The binder covers a patch made of one helix face and neighbouring loops on its target, a periplasmic sensor hybrid histidine kinase from Caballeronia (the sequence may be just one domain). The helix offers serines, greasy side chains and acidic groups, while the loops add aromatic rings, a lysine and a proline.

Target sequence: MHDLHGVSVLLVEDESSIAMLMEDMLELLGCNVADCASTLEDACARAQSGSFDVAILDVNLGGHPVYPAAAILREREIPFVFSTGYGHGGVSNEYQGVTILAKPFAMVDLERAVISALASRR

Starting minibinder, 92 residues: SPEEIGAAVKMNRIIVSMLVARGKREPSEVLEALRDLIKKHRELKEEVRRERRESRDPDDRRFYQEQIEELERLERRLLKAEAEIEAAVAAQ

A model of the two together, with the target as the first chain:
């Protein structure tokens, strides 16, 4: 069953146009974007105190790696997806096995990434 | 690299199409994102120009030129959309 209706998402993305695109795609998939953070500090705060089912984390937030927020989510056992820049891989070996969503992506790629992250929760 | 540039231009085209269409969003809500996108778009165009200048492979140089021409078309769409959205905000 790959029904994303009602799945609550934390979105971490520093480019507002990309954040808008992803919000539109997630809404079409039936997801609820619970929060959106554009800085590492805000991402960490929401990762620590927020209530959501999955997070999508831009690896590079204005030159700052997102890993402190990812560590908080891992501690809370909340699944997440890394969103990577244009053809630049380079996710730390510490996070091998974490679902990657590479830009550019279509709605089906976003859907698959969220499903994959949620499945890894077991 | 040509793969990285191609991916960036493709993502940029998708974003331009979304913002130009605007959908249900209010004009003021889109205007800031549009201005930021125009700035980022121009930065990408300069990066592609630099990559073309530094490349010695004729096929890569031709590919980069094609990307520059696409970015120029997209920029014209962005500037037109900006003018229309600015007018819509002013009419509120």
């Amino acid at each position: 069953m790959h029904d994303l209706h009602g799945v609550s998402v934390l979105l971490v993305e520093d480019e507002s146009s990309i954040a808008m695109l992803m919000e539109d795609m997630l809404e079409l998939l039936g997801c609820n974007v619970a929060d959106c953070a554009s800085t590492l500090e805000d991402a960490c705060a929401r990762a620590q105190s927020g209530s959501f089912d999955v997070a999508i984390l831009d690896v590079n937030l204005g030159g700052h790696p997102v890993y402190p927020a990812a560590a908080i989510l891992r501690e809370r056992e909340i699944p997440f997806v890394f969103s990577t820049g244009y053809g630049h891989g380079g996710v730390s070996n510490e996070y091998q096995g974490v679902t990657i969503l590479a830009k550019p992506f279509a709605m089906v790629d976003l859907e698959r990434a969220v499903i994959s992250a949620l499945a890894s929760r077991r | 690299s040509p793969e990285e540039i191609g991916a960036a231009v493709k993502m940029n085209r998708i974003i331009v199409s979304m913002l130009v269409a605007r959908g249900k969003r209010e004009p003021s809500e889109v205007l800031e994102a549009l201005r930021d996108l125009i700035k980022k778009h121009r930065e990408l165009k300069e990066e592609v120009r630099r990559e073309r200048r530094e490349s010695r492979d004729p096929d890569d140089r031709r590919f980069y030129q094609e990307q520059i021409e696409e970015l120029e078309r997209l920029e014209r769409r962005l500037l037109k959309a900006e003018a229309e959205i600015e007018a819509a905000v002013a009419a509120q």

Nothing here is measured: every structure and every effect on binding is a prediction.

The binder's first helix runs across the patch, from target Tyr86 and Pro104 to target Met20 and Asp24, and its second helix also reaches that methionine. Each mutant carries one or two substitutions in the binder and is compared with the reference, the best design up to that point.

## Mutant 1

Q: Binder Ile14 packs against target Leu21, and binder Leu19 only grazes target Ser17 and Met20. Is changing isoleucine 14 to valine and leucine 19 to phenylalanine likely to make the binder stickier?

A: No, it is predicted to be less sticky. The model cannot place this mutant reliably. Valine may fall short of the target leucine, or phenylalanine may crowd the target helix, but the pair cannot be separated.

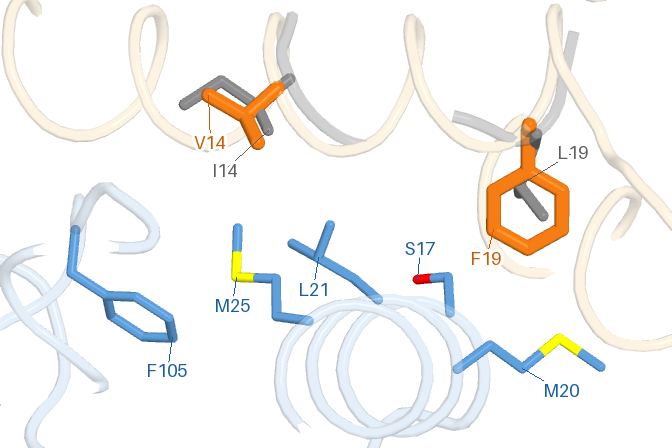
Isoleucine 14 to valine and leucine 19 to phenylalanine near target Ser17, Met20 and Leu21, with old side chains gray, new ones orange and target residues blue. In every panel, a dashed line is a polar contact in that particular model; the text goes by what most predictions agree on, which may be fewer bonds.

## Mutant 2

Q: Binder Ala8 rests against target Tyr86. Could changing alanine 8 to leucine boost affinity?

A: No, it is predicted to reduce binding. No dependable binding position emerges. Leucine often suits an aromatic neighbour, but there may be too little room here.

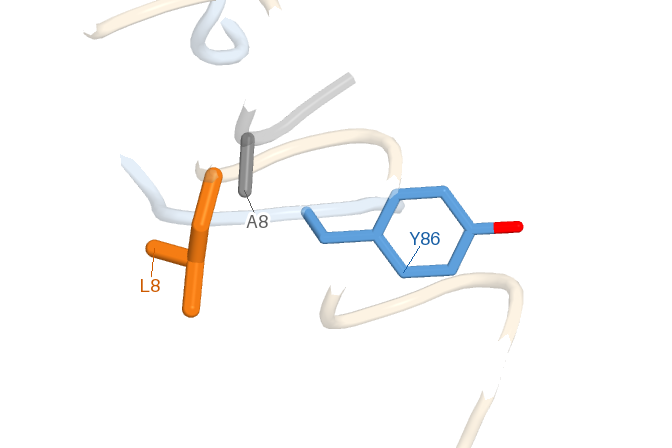
Alanine 8 to leucine beside target Tyr86.

## Mutant 3

Q: Would the binder bind better or worse after changing alanine 8 to aspartate, again next to target Tyr86?

A: Worse, the model suggests, and the docking is again uncertain. Since greasy and charged replacements both fare poorly, the position probably prefers a small side chain, and alanine's strong tendency to form helix may also help.

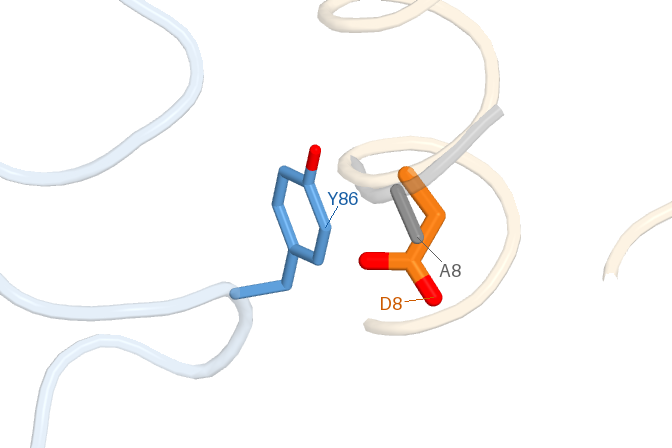
Alanine 8 to aspartate beside target Tyr86.

## Mutant 4

Q: Binder Met18 lies against target Met20 and Leu21. Can I order methionine 18 to tyrosine without worrying about losing binding?

A: Yes, binding is predicted to improve greatly, and this mutant becomes the reference. The ring packs against target Met20, Leu21 and Asp24, and the tyrosine hydrogen-bonds to Asp24 and the backbone of Met20. A flat ring with a polar tip seems well matched to a greasy patch bordered by an acid.

Elsewhere, binder Glu3 picks up target Tyr86 and binder Leu19 picks up target Ser17, while binder Ala8 and Ile14 lose their contacts.

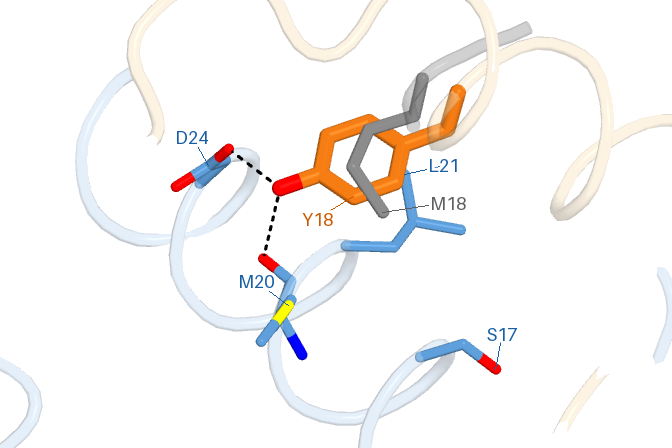
Methionine 18 to tyrosine among target Ser17, Met20, Leu21 and Asp24.

## Mutant 5

Q: Binder Lys10 leans on target Pro104. How does the lysine 10 to methionine mutant stack up against the reference?

A: Roughly level in predicted binding, so lysine stays. Methionine touches the same proline, although binder Ala33 slips off target Ser16. The contact probably relies on a flexible nonpolar stalk more than on charge.

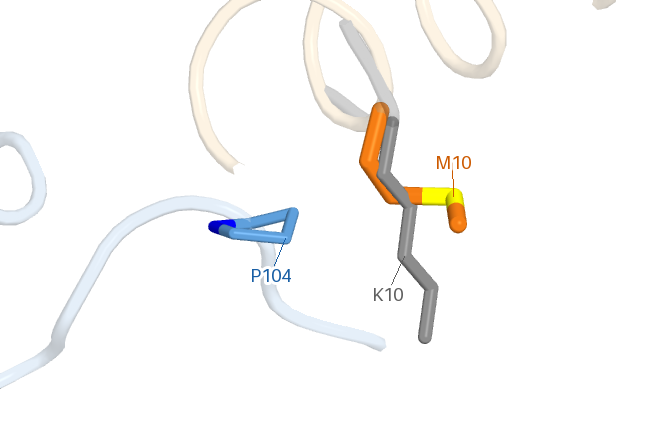
Lysine 10 to methionine beside target Pro104.

## Mutant 6

Q: Binder Glu4 touches target Tyr86, and binder Met11 nestles against target Lys103, Pro104 and Phe105. With glutamate 4 to proline and methionine 11 to phenylalanine, is binding tightened or loosened?

A: Greatly loosened, by the look of the prediction, which offers no trustworthy placement. Proline may disturb the start of the helix, or a rigid ring may fit the loop less well than pliable methionine. Either could be responsible.

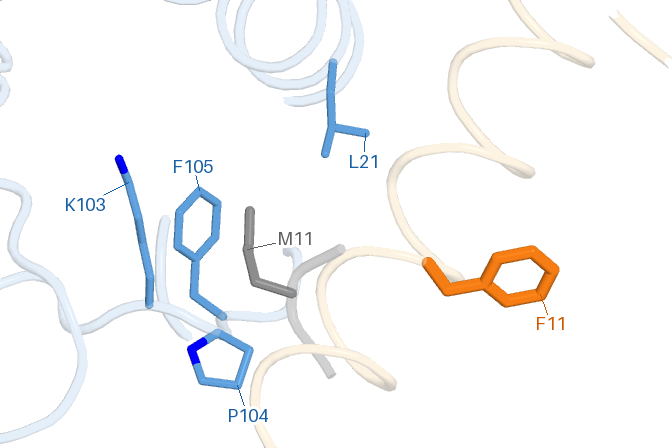
Methionine 11 to phenylalanine, overlaid on the reference pose, near target Leu21, Lys103, Pro104 and Phe105.

## Mutant 7

Q: Binder Glu4 sits on target Tyr86, while binder Tyr18 packs on target Leu21 and hydrogen-bonds to target Met20 and Asp24. Is changing glutamate 4 to valine and tyrosine 18 to methionine likely to make the binder stickier?

A: No, it is predicted to be far less sticky, and its position on the target is unresolved. Undoing the large gain from tyrosine probably explains much of this, though valine may add a cost.

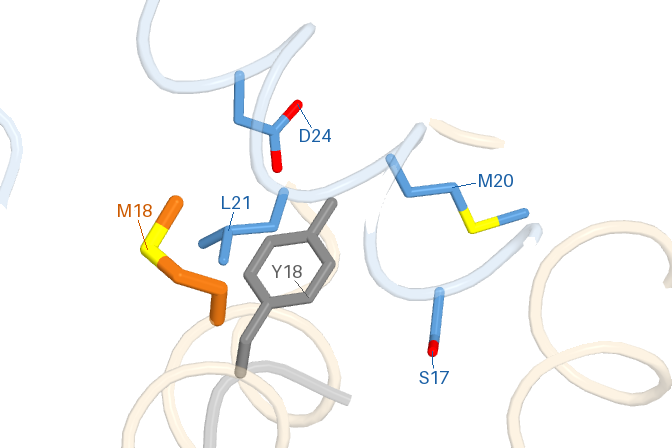
Tyrosine 18 to methionine among target Ser17, Met20, Leu21 and Asp24.

## Mutant 8

Q: Binder Val30, on the second helix, just brushes target Met20. Could changing valine 30 to phenylalanine boost affinity?

A: No, it is expected to reduce binding. The ring does reach that methionine, and binder Arg22 gains a salt bridge to target Asp24. However, binder Arg25 lets go of target Met20, and binder Ile15 leaves target Ser17. The added bulk may disturb the fit of the first helix.

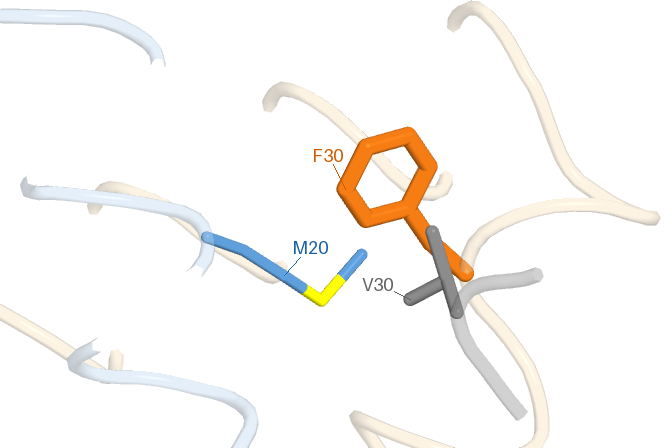
Valine 30 to phenylalanine beside target Met20.

## Mutant 9

Q: Binder Tyr18 engages target Met20, Leu21 and Asp24, and binder Leu19 touches target Ser17. Would the binder bind better or worse after changing tyrosine 18 to phenylalanine and leucine 19 to asparagine?

A: Much worse, according to the model, which finds no convincing arrangement. Phenylalanine lacks tyrosine's hydrogen-bonding hydroxyl, while asparagine is polar and less comfortable in a helix than leucine. The hydroxyl is a plausible explanation, but this pair does not isolate it.

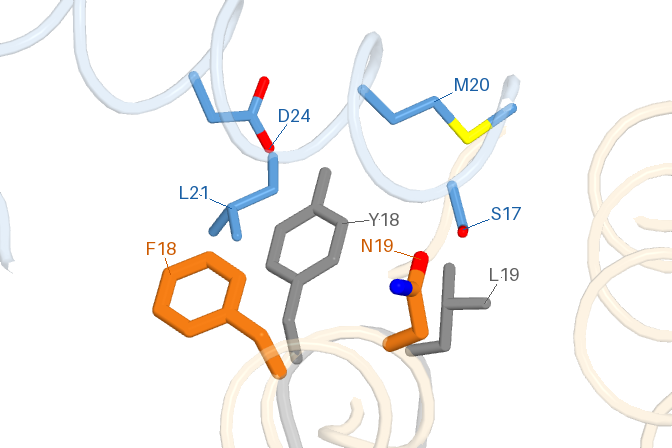
Tyrosine 18 to phenylalanine and leucine 19 to asparagine, overlaid on the reference pose, near target Ser17, Met20, Leu21 and Asp24.

## Mutant 10

Q: Binder Leu19 rests on target Ser17, and binder Glu29 skims target Met20. Can I order leucine 19 to alanine with glutamate 29 to leucine without worrying about losing binding?

A: No, predicted binding drops. The new leucine packs against target Met20, but the alanine makes no lasting contact. Binder Arg22 pairs with target Asp24, while binder Arg25 and Glu3 lose their holds on target Met20 and Tyr86, respectively. Perhaps the new packing fails to repay the lost side chain at position 19.

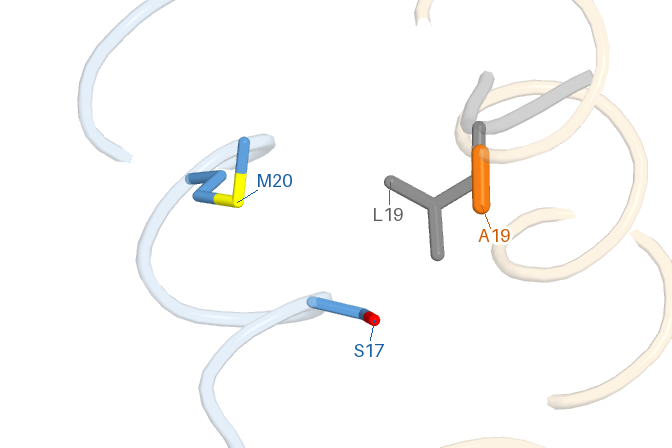
Leucine 19 to alanine near target Ser17 and Met20.

## Mutant 11

Q: Binder Glu3 touches target Tyr86, and binder Lys10 touches target Pro104. How does the mutant with glutamate 3 to histidine and lysine 10 to tyrosine stack up against the reference?

A: Behind it in predicted binding. Tyrosine keeps the proline contact, but histidine finds no stable partner. Binder Ala8 regains target Tyr86, while binder Ile15 loses target Ser17 and binder Arg25 loses its hydrogen bond to target Met20. These distant changes suggest that the helix shifts, and either substitution could be the cause.

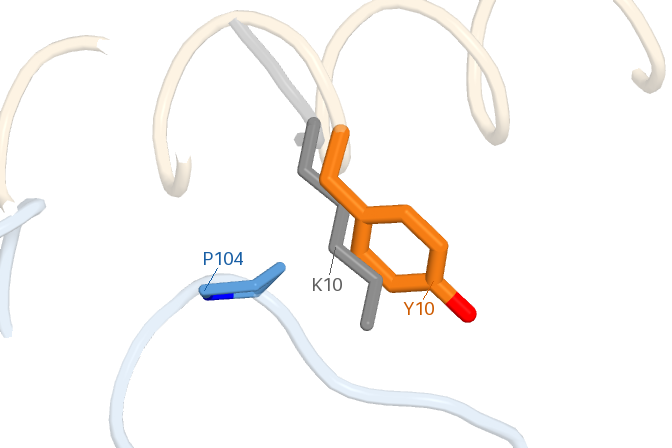
Lysine 10 to tyrosine beside target Pro104.

## Mutant 12

Q: Binder Tyr18 packs on target Met20, Leu21 and Asp24, with hydrogen bonds to the aspartate and the methionine backbone. With tyrosine 18 to tryptophan, is binding tightened or loosened?

A: Loosened, going by the prediction. Tryptophan still packs on target Leu21 and Asp24 and hydrogen-bonds to the latter, but all contact with target Met20 goes. The site appears to favor tyrosine's particular shape and hydroxyl position over a larger ring.

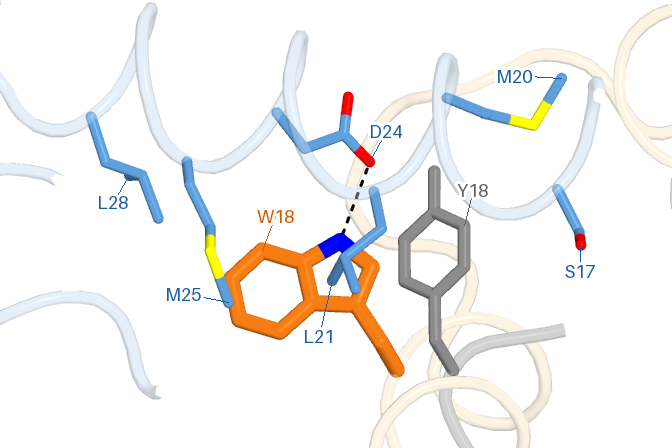
Tyrosine 18 to tryptophan near target Met20, Leu21, Asp24, Met25 and Leu28.

## Mutant 13

Q: Binder Arg25 forms salt bridges with target Glu23 and Asp24, and both packs on and hydrogen-bonds to target Met20. Binder Ala33 touches target Ser16, Ser17 and Met20. Is changing arginine 25 to alanine and alanine 33 to leucine likely to make the binder stickier?

A: No, it is predicted to be much less sticky. The new alanine loses arginine's contacts, and leucine keeps only target Met20. Binder Arg22 moves onto target Met20 and Asp24, but binder Glu3, Met11 and Ile15 each give up a contact. Lost charge pairing and crowding at the serines are both plausible causes.

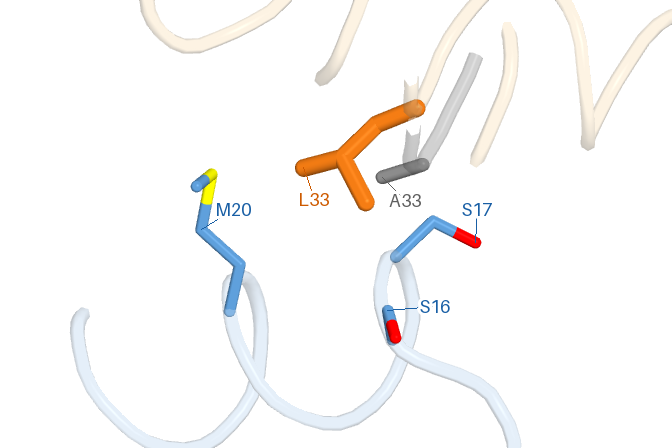
Alanine 33 to leucine near target Ser16, Ser17 and Met20.

## Mutant 14

Q: Binder Ala7 sits against target Tyr86, and binder Leu37 hardly reaches target Ser17. Could changing alanine 7 to isoleucine and leucine 37 to aspartate boost affinity?

A: No, it is predicted to reduce binding sharply, and no reliable complex emerges. Isoleucine may be too bulky beside the loops, or aspartate may unsettle the binder's own helix packing.

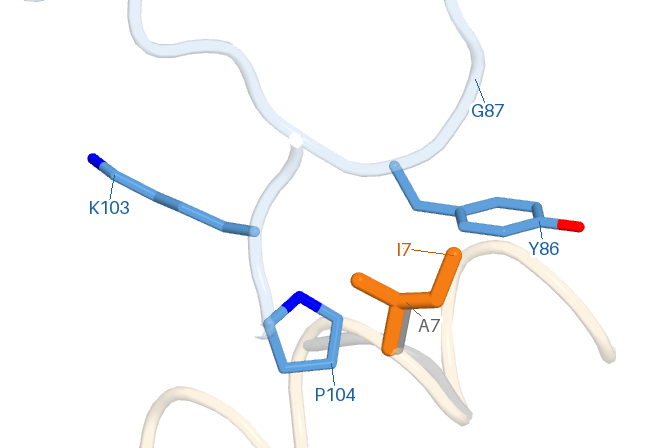
Alanine 7 to isoleucine, overlaid on the reference pose, near target Tyr86, Gly87, Lys103 and Pro104.

## Mutant 15

Q: Binder Leu19 contacts target Ser17, and binder Glu29 grazes target Met20. Would the binder bind better or worse after changing leucine 19 to tyrosine and glutamate 29 to serine?

A: Far worse, the model suggests. The new tyrosine packs on target Ser17 and Met20 and hydrogen-bonds to the serine's backbone, while the new serine scarcely touches the target. Binder Arg22 pairs with target Asp24, but binder Tyr18 loses its hydrogen bond to target Met20, and binder Glu3 and Ile15 shed contacts. The added ring may displace its valuable neighbour, though the serine could contribute too.

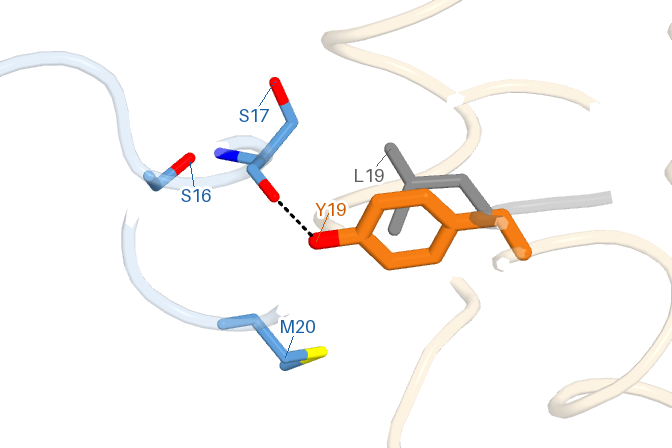
Leucine 19 to tyrosine near target Ser16, Ser17 and Met20.

## Mutant 16

Q: Binder Ile15 packs against target Ser17 and Ile18, while binder Asp36 has no consistent contact. Can I order isoleucine 15 to leucine with aspartate 36 to glutamine without worrying about losing binding?

A: Yes, binding is expected to improve, and both substitutions enter the reference. Leucine keeps the old partners and adds target Leu21. Glutamine hydrogen-bonds to the side chain and backbone of target Ser16. Branching farther from the backbone may help leucine fit, and glutamine's length may bring it within reach, but their shares of the gain are unknown.

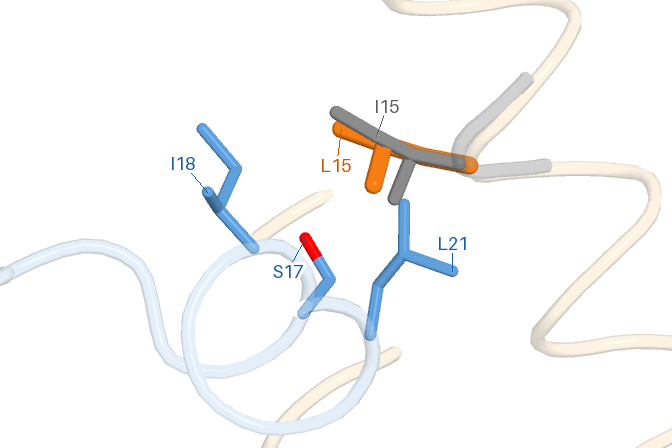
Isoleucine 15 to leucine among target Ser17, Ile18 and Leu21.

## Mutant 17

Q: In this reference, binder Glu29 packs on target Met20 and binder Ala33 on target Ser16. How does the mutant with glutamate 29 to lysine and alanine 33 to valine stack up against it?

A: Ahead in predicted binding, so it becomes the reference. Valine covers target Ser16, Ser17 and Met20, while lysine only brushes the methionine. Binder Arg22 gains packing on target Met20 and a salt bridge to target Asp24, as binder Arg25 leaves that methionine and binder Leu19 leaves target Ser17. Valine may fill a shallow space, and lysine may suit the acidic target helix, but neither is tested alone.

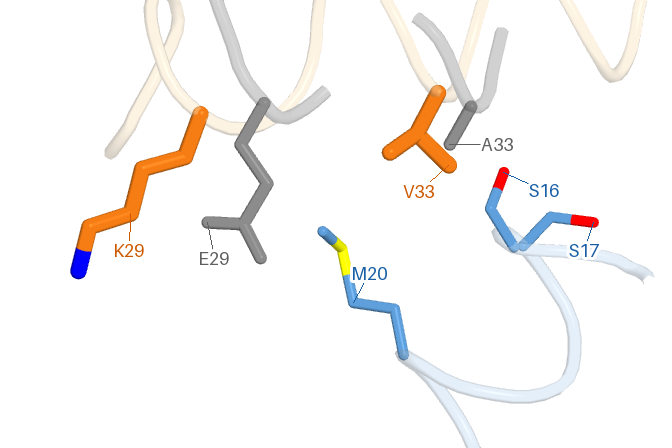
Alanine 33 to valine and glutamate 29 to lysine near target Ser16, Ser17 and Met20.

## Mutant 18

Q: Binder Glu4 rests on target Tyr86, and binder Lys29 lightly touches target Met20. With glutamate 4 to isoleucine and lysine 29 to arginine, is binding tightened or loosened?

A: Seemingly neither in the model, so the reference stands. Isoleucine keeps the tyrosine contact, and arginine packs on target Met20 and forms a salt bridge with target Glu23. Binder Ala8 and Met11 reach target Tyr86, but binder Glu3 leaves it, and Met11 loses target Lys103. The gains and losses may simply cancel.

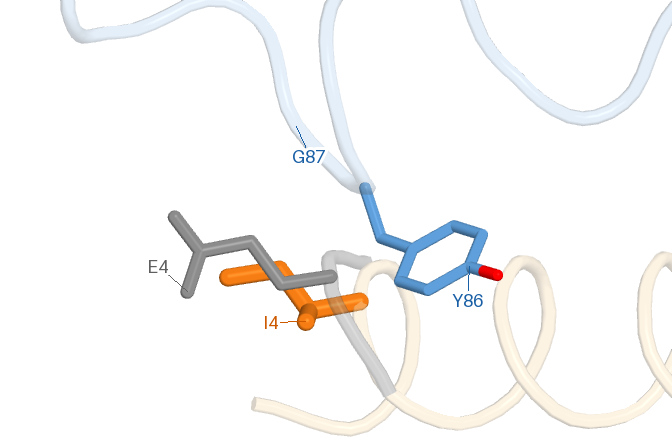
Glutamate 4 to isoleucine beside target Tyr86 and Gly87.

## Mutant 19

Q: Binder Glu4 lies against target Tyr86. Is changing glutamate 4 to arginine likely to make the binder stickier?

A: No, predicted binding is about unchanged, and glutamate stays. Arginine packs on the same ring, binder Ala8 replaces binder Glu3 against it, and binder Met11 gains target Phe105. Charge seems to matter little at position 4.

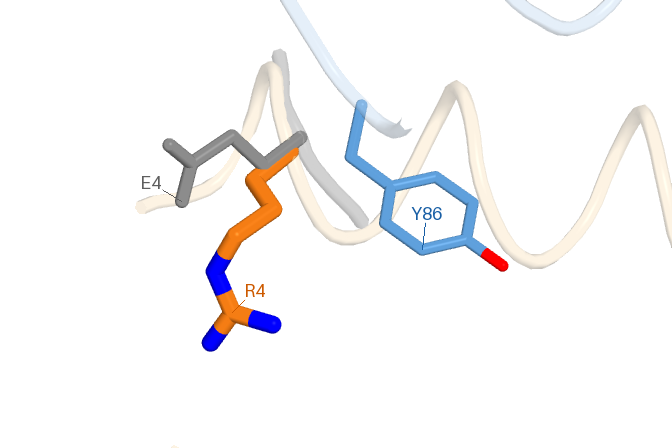
Glutamate 4 to arginine beside target Tyr86.

## What this target wants

The best design overall is mutant 17, which has a confidently modelled interface and is predicted to bind far better than the start. It carries isoleucine 15 to leucine, methionine 18 to tyrosine, glutamate 29 to lysine, alanine 33 to valine and aspartate 36 to glutamine.

Final sequence: SPEEIGAAVKMNRILVSYLVARGKREPSKVLEVLRQLIKKHRELKEEVRRERRESRDPDDRRFYQEQIEELERLERRLLKAEAEIEAAVAAQ

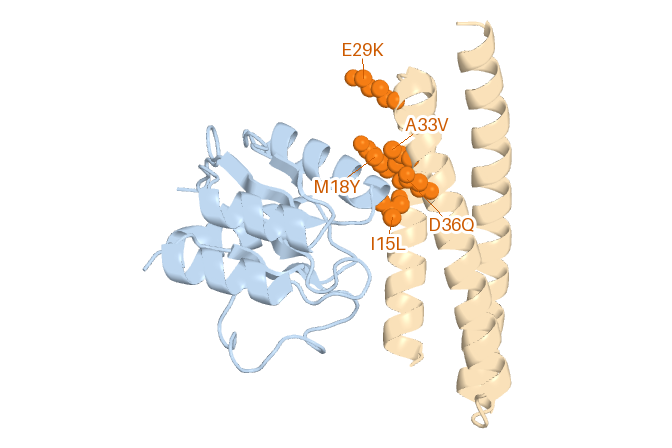
The whole final complex, with the target pale blue, the binder pale orange and side chains that differ from the start as orange spheres.

Above all, the predictions favor tyrosine at binder position 18, packing on target Met20 and Leu21 and hydrogen-bonding to target Asp24 and the Met20 backbone. Around it they favor, as pairs, binder Leu15 on the greasy helix face with binder Gln36 reaching target Ser16, and compact binder Val33 over the serines with binder Lys29 nearby. Binder Arg22 supplies a positive partner for target Asp24.

At the loops, the favored design keeps flexible binder Met11 against target Lys103 and Pro104, with small alanines at binder positions 7 and 8. Position 4 accepts either charge, and position 10 accepts lysine or methionine.

The predictions discourage leucine or aspartate at binder position 8, tryptophan at 18 and phenylalanine at 30. Paired substitutions also cast doubt on replacing binder Leu19, removing binder Arg25 or putting leucine at 33. A new contact seems to pay only when the rest of the interface can accommodate it.